Engineer: The target is an ACT domain-containing protein from Caldivirga.

Target sequence: MCRVVGEVGNVFGQVYRSMLASPSGLFVFLIALPNRSGTLARLTSRLAELNLNLITTYAYSVSEDLAMALLVYEAKDGLFEKAIEELRKGGAMVREAYEIKITRVLS

Starting antibody Fv, numbered sequentially along each chain: VH: EVQLQQSGPELEKPGASVKISCMASGYDFEFYAMNWVKQSNGKSLEWIGNILPYDGYTRYNQKFKDKATLTVDKSSSTAYMQLKSLTSEDSAVYYCARSVIPVSWFDGMLYWGQGTSVTVSS VL: DIVMTQSPATLSVTPGDRVSLSCRASQSIGDELHWYQQKSHESPRLLIKYASESGIPSRFSGSGSGSDFTLSINSVEPEDVGVYYCQNSYDDPFTFGSGTKLEIK

Here is the predicted structure of the unmutated complex.
């Protein structure tokens, strides 16, 4: 039984594991993009040119023409706004964007 | 049915400004880029720029960056193009045209307005 | 800017002819090429998107990739009179060719 709730839970589990692996924090982007071959790759390539490391992505088709994607990157100080601008330049509609700071209490 | 209805013809003097409207209906206005295209009599089409109504993000052809300003009013599903400091070189038919696929991406232009004639006289 | 070069400038044909219109980009643009028809006193109309997708009517077809593209009309009808433009969407700015005028003899 494939459940939308189960799929979202798996993505959050991947994000949690990413938080444990990334002491700097995370960038999380919810974007809309054309449902066309190569579109997501072009967007992630733009962020790779900023030296941002992609941790995980979850993408799904909304229609024949429209897709949604959740992109999770290792945070890099000073690049949050620039990453958003690069996604927009690449043609993504940025629905939501979060910069998640992680402060460890016990190390 | 998708329709793009542009405002009527404009006759202006040099140095004036004009604001052309493009009222959209029949689709979700927020999610498709609106392009603007200039056609001079007997000449090729020139892309002026586009705007994504969702967040107002605009791209301009560098040639028109200091001439044209693109805006939208989401509540009325209307796109606008303002042309400033008009000269005789701005006399043309101007079209609004919606992208083929949703979201801001490089694309063709599927639905076109009827065109707005702008005439700049001395 | 990417220069789009169309040929011929004018094409005079007889109804029923098979014709081809050429469009060349000054650099490779992949499949990011679109074809439009503009009849007298009308707005442009998208005929072919992404080099070869969705000819309407079906007698129109597109081919090519990279820098050389062709619009084909397999049997010209009198209603096809007009100017045909190609347009790149590969990069900013989008650019159009100067057009090919199709006339009936």
């Amino acid at each position: 039984m494939c459940r939308v709730v189960g799929e979202v839970g798996n993505v959050f589990g991947q994000v949690y594991r990413s938080m444990l692996a990334s002491p700097s924090g995370l960038f999380v982007f919810l974007i809309a993009l054309p449902n066309r071959s190569g579109t997501l790759a072009r967007l992630t390539s733009r962020l790779a040119e900023l030296n941002l490391n992609l941790i995980t992505t979850y993408a799904y088709s909304v229609s024949e023409d429209l897709a949604m994607a959740l992109l999770v990157y290792e945070a890099k100080d000073g690049l949050f706004e620039k990453a958003i601008e690069e996604l927009r330049k690449g043609g993504a509609m940025v629905r939501e964007a979060y910069e998640i700071k992680i402060t460890r209490v016990l190390s | 049915e998708v329709q793009l209805q542009q405002s009527g013809p404009e006759l202006e003097k040099p140095g004036a400004s004009v604001k052309i409207s493009c009222m959209a209906s029949g689709y979700d206005f927020e999610f498709y880029a609106m392009n603007w295209v200039k056609q001079s009599n007997g000449k090729s089409l020139e892309w002026i720029g586009n705007i994504l109504p969702y967040d107002g993000y605009t791209r301009y052809n560098q040639k028109f960056k200091d001439k044209a300003t693109l805006t939208v009013d989401k509540s009325s599903s209307t796109a606008y193009m303002q042309l400033k400091s008009l000269t005789s070189e701005d006399s043309a038919v101007y079209y609004c045209a919606r992208s083929v696929i949703p979201v801001s991406w490089f694309d063709g232009m599927l639905y076109w307005g009827q065109g707005t004639s702008v005439t700049v006289s001395s | 800017d990417i220069v789009m070069t169309q040929s011929p400038a004018t094409l005079s044909v007889t109804p029923g002819d098979r014709v081809s219109l050429s469009c060349r980009a000054s650099q490779s643009i992949g499949d990011e090429l679109h074809w439009y028809q503009q009849k007298s006193h009308e707005s442009p109309r998208l005929l072919i998107k992404y080099a070869s997708e969705s000819g309407i009517p079906s007698r129109f077809s597109g081919s090519g990739s990279g820098s050389d593209f062709t619009l084909s009309i397999n049997s010209v009808e009198p209603e096809d009179v007009g100017v045909y433009y190609c347009q790149n969407s590969y990069d900013d700015p989008f650019t159009f060719g100067s057009g090919t005028k199709l006339e009936i003899k």

Analyst: Every structure here is modelled, and every effect on binding is a computational judgment of that modelled interface, not a measurement.

Engineer: What does heavy-chain S104P do in CDR-H3?

Analyst: It is predicted to boost binding and becomes the incumbent. Serine had no stable contact, whereas proline rests against target Gly91, Ala92 and Met93. Heavy-chain Val103 leaves Met93, but neighboring Trp105 gains a backbone-to-backbone hydrogen bond with Gly91. Proline's rigidity may hold the loop in a suitable shape.

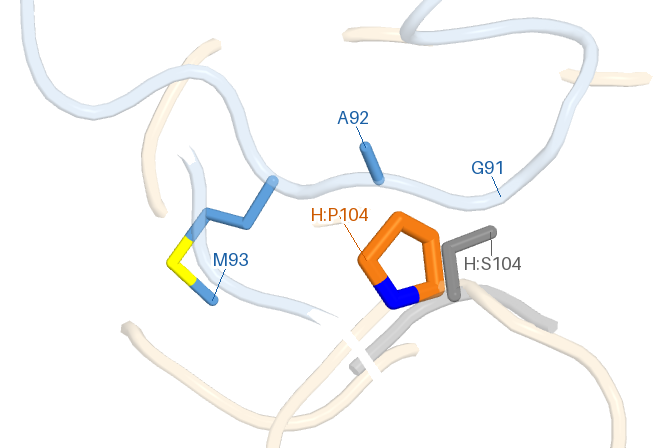
Heavy-chain S104P beside target Gly91, Ala92 and Met93, with the old side chain gray, the new one orange and target residues blue. Each close-up shows one of several predicted models, with close polar atoms joined by dashes; the discussion ignores those that don't recur across predictions.

Engineer: And heavy-chain Y57R, in CDR-H2?

Analyst: The calculation strongly disfavors it. Tyrosine hydrogen-bonds to target Glu85 and lies against Glu85, Arg88 and Lys89 on a helix. Arginine yields no reliable pose, perhaps because it trades the ring for a positive charge near two basic residues.

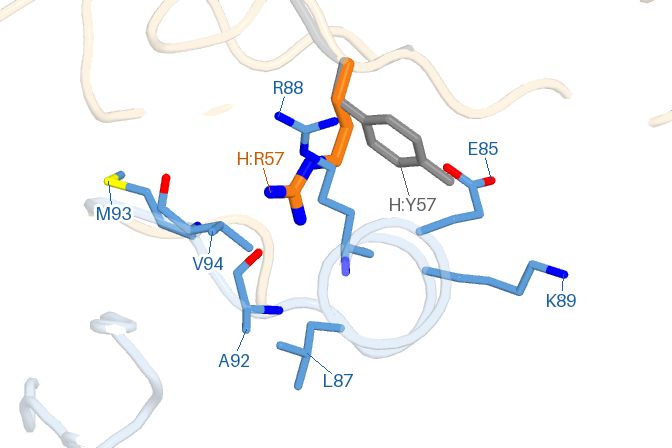
Heavy-chain Y57R overlaid on the earlier pose, near target Glu85, Arg88 and Lys89.

Engineer: What about heavy-chain F31D+P104A, spanning CDR-H1 and CDR-H3?

Analyst: The pair is predicted to diminish binding. Aspartate only grazes target Met93, where phenylalanine packed. Alanine meets target Pro34 instead of Gly91 through Met93, and heavy-chain Trp105 loses its backbone hydrogen bond. Either change could be responsible.

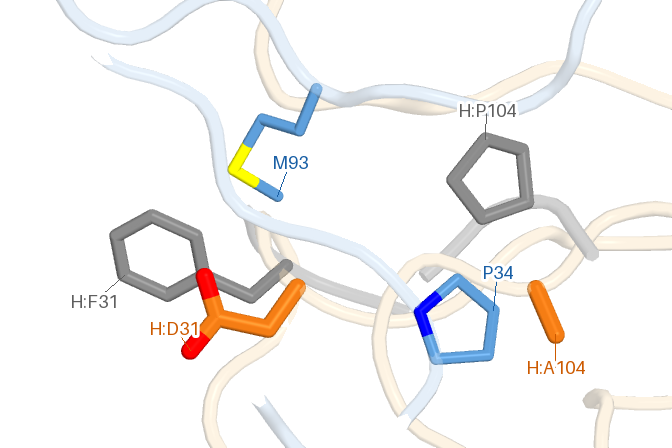
Heavy-chain F31D+P104A near target Pro34 and Met93, with the old binder overlaid on the new pose.

Engineer: How does heavy-chain V103M fare in CDR-H3?

Analyst: Predicted binding falls sharply. Valine fits against target Ala32, Leu33 and Pro34, while methionine reaches to Leu66 and Met93. Heavy-chain Leu52 loses target Met93, and heavy-chain Tyr54 loses target Arg95. The longer side chain seems to shift the interface, and new light-chain contacts with target Arg42 do not compensate.

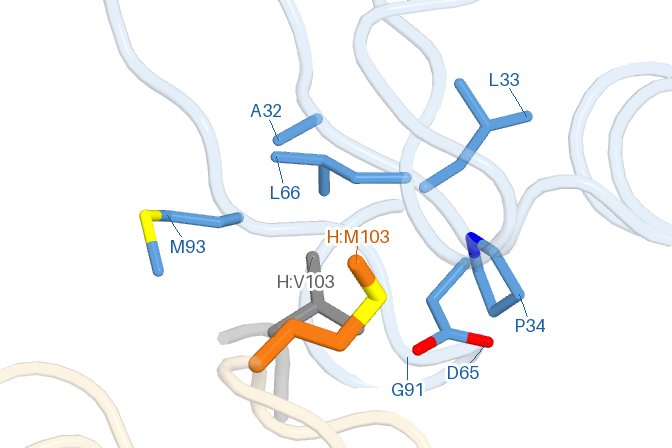
Heavy-chain V103M among target Ala32, Leu33, Pro34, Leu66 and Met93.

Engineer: Take light-chain Y90H, in CDR-L3.

Analyst: Predicted binding is essentially unchanged, so the incumbent stays. Tyrosine only brushes target Arg42 and histidine has no persistent contact, suggesting that this side chain contributes little.

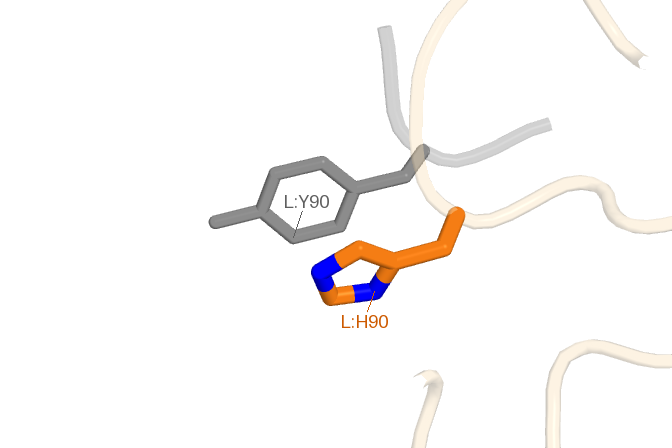
Light-chain Y90H, with no target residue close enough to draw.

Engineer: What happens with heavy-chain Y57L?

Analyst: It is heavily disfavored by the calculation, and no dependable pose emerges. Leucine is hydrophobic but lacks the hydroxyl for target Glu85 and the flat ring for Arg88 and Lys89. With arginine also disfavored, the position appears to need tyrosine's particular shape and chemistry.

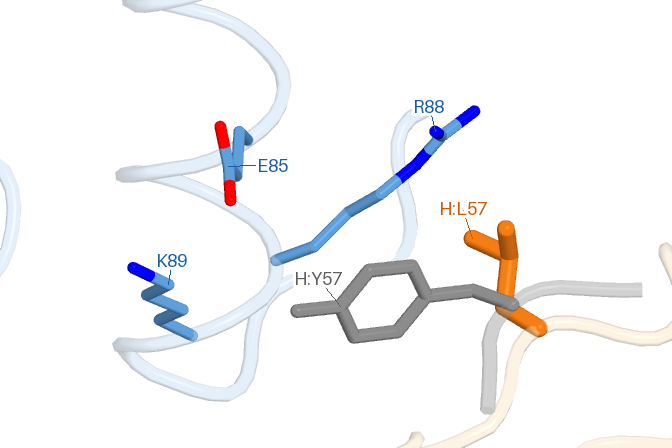
Heavy-chain Y57L beside target Glu85, Arg88 and Lys89.

Engineer: And heavy-chain L52F, in CDR-H2?

Analyst: The calculation favors it, making this candidate the incumbent. Both side chains contact target Met93, but an aromatic face may suit methionine's sulfur better. The gain comes even though heavy-chain Tyr54 loses a hydrogen bond to the target's Arg95 backbone and heavy-chain Tyr57 stops packing against Glu85.

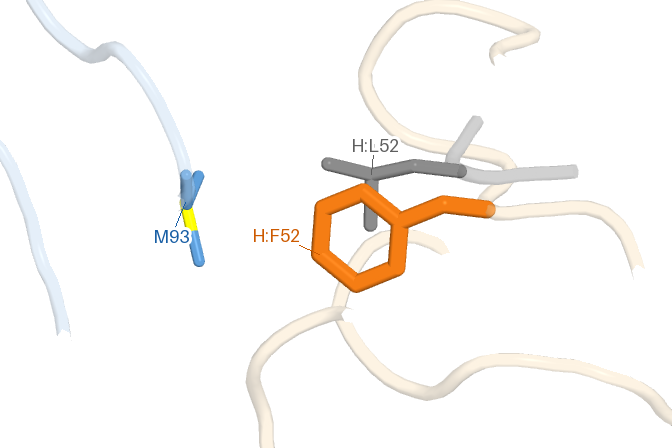
Heavy-chain L52F beside target Met93.

Engineer: What does heavy-chain W105L do in CDR-H3?

Analyst: It is predicted to diminish binding. Tryptophan spans target Pro34, Thr39, Arg42, Leu43, Gly90 and Gly91. Leucine keeps the backbone hydrogen bond but reaches only Pro34 and Gly91, probably leaving the site underfilled.

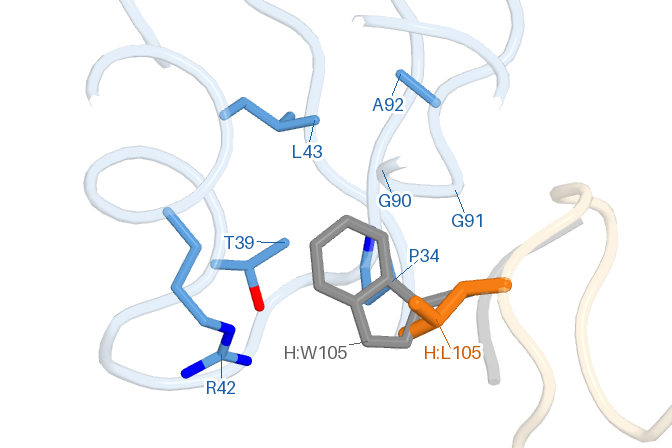
Heavy-chain W105L among target Pro34, Thr39, Arg42, Leu43, Gly90 and Gly91.

Engineer: And heavy-chain W105F?

Analyst: This too is disfavored by the calculation. Phenylalanine preserves the hydrogen bond and the packing partners except target Leu43. A single ring apparently cannot match the reach of tryptophan's fused pair.

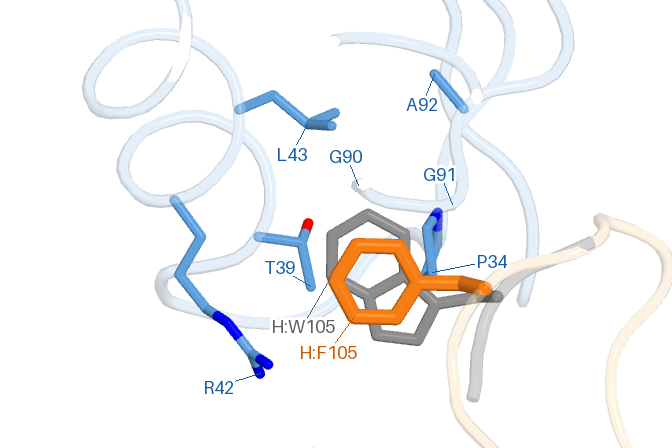
Heavy-chain W105F among target Pro34, Thr39, Arg42, Leu43, Gly90 and Gly91.

Engineer: How about heavy-chain P104F+W105I?

Analyst: Expected binding drops steeply, with no trustworthy pose. The candidate gives up both the proline against target Gly91 through Met93 and the broadly packed tryptophan. Bulk at one position and lost reach at the other could each contribute.

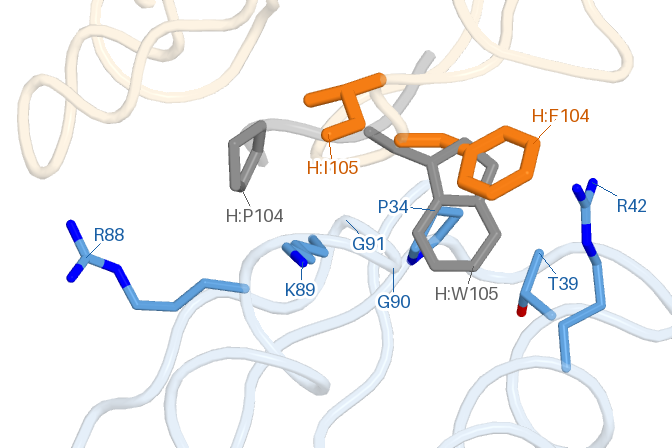
Heavy-chain P104F+W105I near target Pro34, Thr39, Arg42, Gly90 and Gly91.

Engineer: Consider heavy-chain R59Y, in CDR-H2.

Analyst: The calculation disfavors it. Arginine hydrogen-bonds to the backbone of target Arg88 and Lys89, while tyrosine finds no lasting contact. A long, positively charged donor plausibly suits the carbonyls near this helix's end.

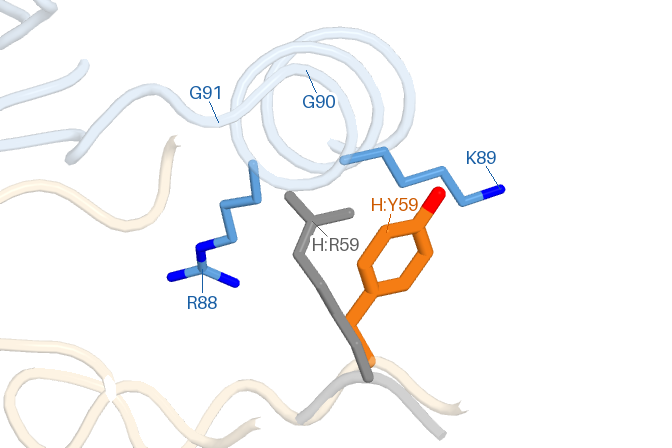
Heavy-chain R59Y near target Arg88, Lys89, Gly90 and Gly91.

Engineer: What about heavy-chain P104H?

Analyst: It is predicted to diminish binding greatly. Proline's contacts with target Gly91, Ala92 and Met93 give way to an uncertain pose. Histidine may be too bulky here, and it also removes the backbone constraint.

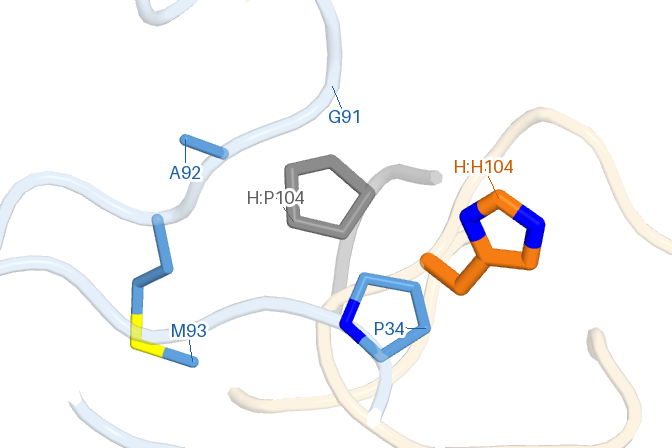
Heavy-chain P104H overlaid on the earlier pose, near target Pro34, Gly91, Ala92 and Met93.

Engineer: And heavy-chain D55Q+Y57W, both in CDR-H2?

Analyst: Together they are strongly disfavored by the calculation, and the complex cannot be placed reliably. Glutamine lacks the charge for aspartate's salt bridge with target Arg88, and tryptophan lacks tyrosine's hydroxyl for Glu85. Their separate effects are unresolved.

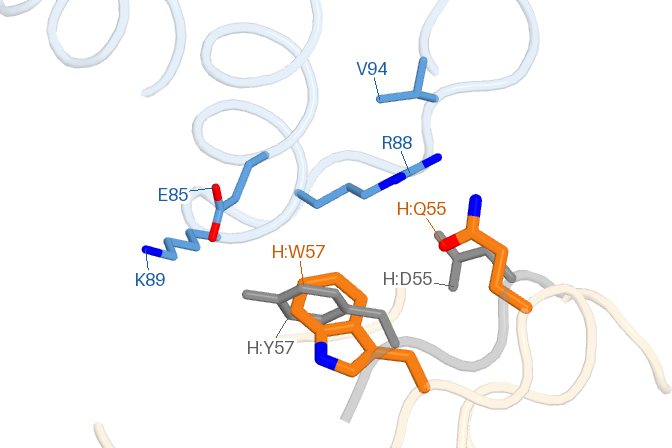
Heavy-chain D55Q+Y57W near target Glu85, Arg88 and Lys89.

Engineer: What does heavy-chain D55G do?

Analyst: A large loss of binding is predicted. The salt bridge with target Arg88 disappears and glycine offers no replacement contact. That points to the charge pair as an anchor, though glycine may also loosen the loop.

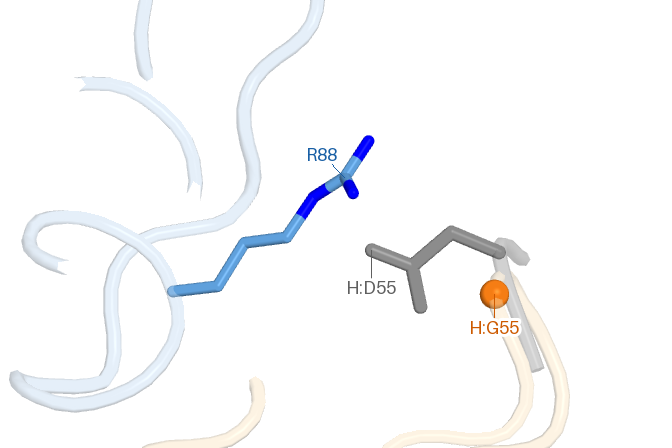
Heavy-chain D55G beside target Arg88.

Engineer: How does heavy-chain L110K+light-chain E32D fare, in CDR-H3 and CDR-L1?

Analyst: The pair is predicted to boost binding and becomes the incumbent. Neither leucine nor lysine holds a target contact, and aspartate keeps glutamate's salt bridge with target Arg42. Light-chain Tyr90 gains a backbone hydrogen bond to Arg42, while heavy-chain Arg59 loses its bond to Arg88. The shorter acid might position Arg42 better, but neither change can be credited alone.

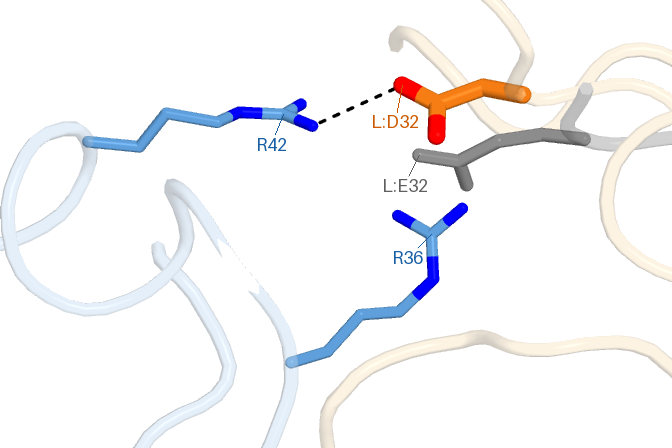
Light-chain E32D near target Arg36 and Arg42.

Engineer: And heavy-chain V103T?

Analyst: Predicted binding declines. Threonine keeps target Ala32 and Leu33 but loses Pro34. It is nearly valine's shape, so its hydroxyl probably sits poorly in this nonpolar patch.

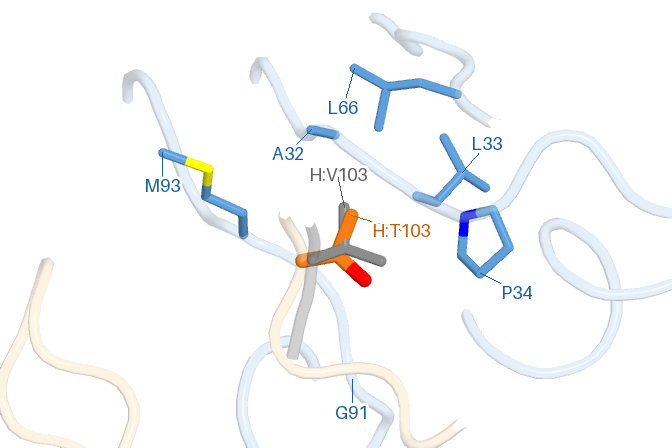
Heavy-chain V103T beside target Ala32, Leu33 and Pro34.

Engineer: What about heavy-chain Y54M, in CDR-H2?

Analyst: It is disfavored by the calculation. Both residues lie against target Met93, and heavy-chain Val103 even regains that contact, so the contacts do not explain the loss. A rigid ring may cover methionine better than a flexible chain does.

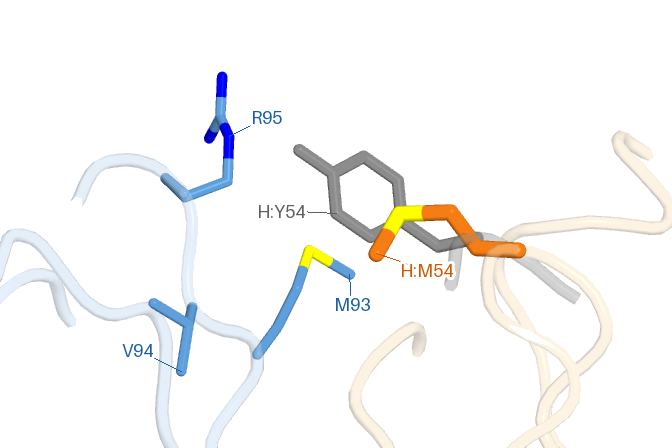
Heavy-chain Y54M near target Met93, Val94 and Arg95.

Engineer: And heavy-chain F52L+P104A?

Analyst: This candidate is predicted to diminish binding markedly. Leucine still touches target Met93, but alanine shifts from Gly91 through Met93 to Pro34, and heavy-chain Trp105 loses target Pro34, Thr39 and Leu43. Leucine trailed phenylalanine earlier, and both alanine-bearing candidates disturb Trp105, so each change may contribute.

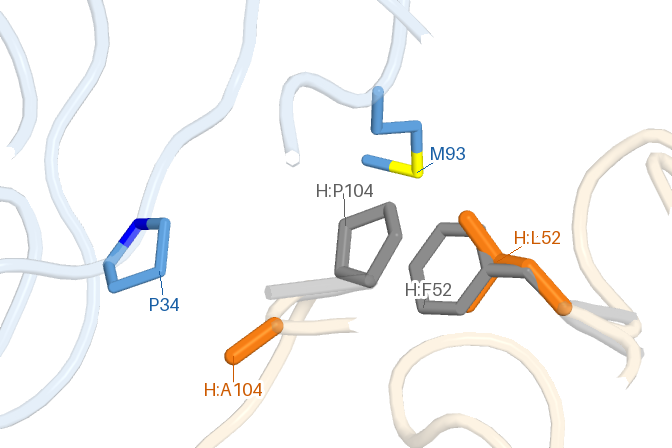
Heavy-chain F52L+P104A near target Pro34 and Met93, with the old binder overlaid on the new pose.

Engineer: Which design comes out best?

Analyst: The incumbent with heavy-chain L52F+S104P+L110K and light-chain E32D. Its interface is confidently modelled, and it is predicted to bind far better than the starting antibody.

Final sequence: VH: EVQLQQSGPELEKPGASVKISCMASGYDFEFYAMNWVKQSNGKSLEWIGNIFPYDGYTRYNQKFKDKATLTVDKSSSTAYMQLKSLTSEDSAVYYCARSVIPVPWFDGMKYWGQGTSVTVSS VL: DIVMTQSPATLSVTPGDRVSLSCRASQSIGDDLHWYQQKSHESPRLLIKYASESGIPSRFSGSGSGSDFTLSINSVEPEDVGVYYCQNSYDDPFTFGSGTKLEIK

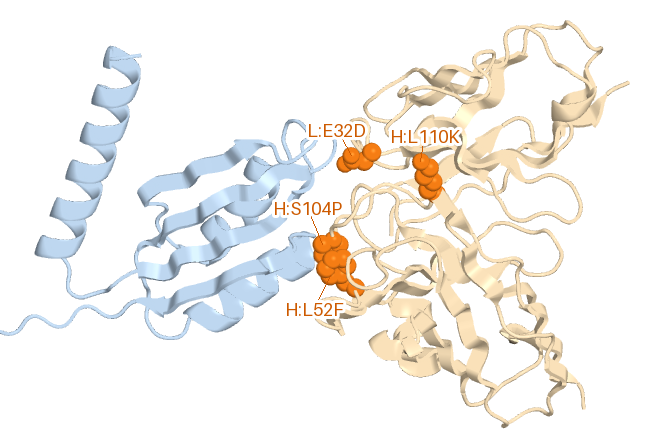
The whole final complex, with the target pale blue, the binder pale orange and side chains that differ from the start as orange spheres.

Engineer: So what does this target want from a binder?

Analyst: The predictions favor a closely fitted heavy-chain CDR-H3: small, nonpolar Val103 against target Ala32 through Pro34, rigid Pro104 against Gly91 through Met93, and large Trp105 reaching Leu43 and hydrogen-bonding to Gly91. They also favor aromatic rings around target Met93, from heavy-chain Phe52, Tyr54 and possibly Phe31.

Along the target's Glu85 to Lys89 stretch, they favor heavy-chain Asp55 for its charge, Tyr57 for its ring and hydroxyl, and Arg59 as a donor to the backbone. On the light chain, Asp31 and Glu53 pair with target Arg36, though neither is varied here, and Asp32 pairs with Arg42.

In the heavy chain, the calculations advise against a longer or polar side chain at 103, bulk at 104, anything smaller at 105, removing the acid at 55, or replacing Tyr57 or Arg59.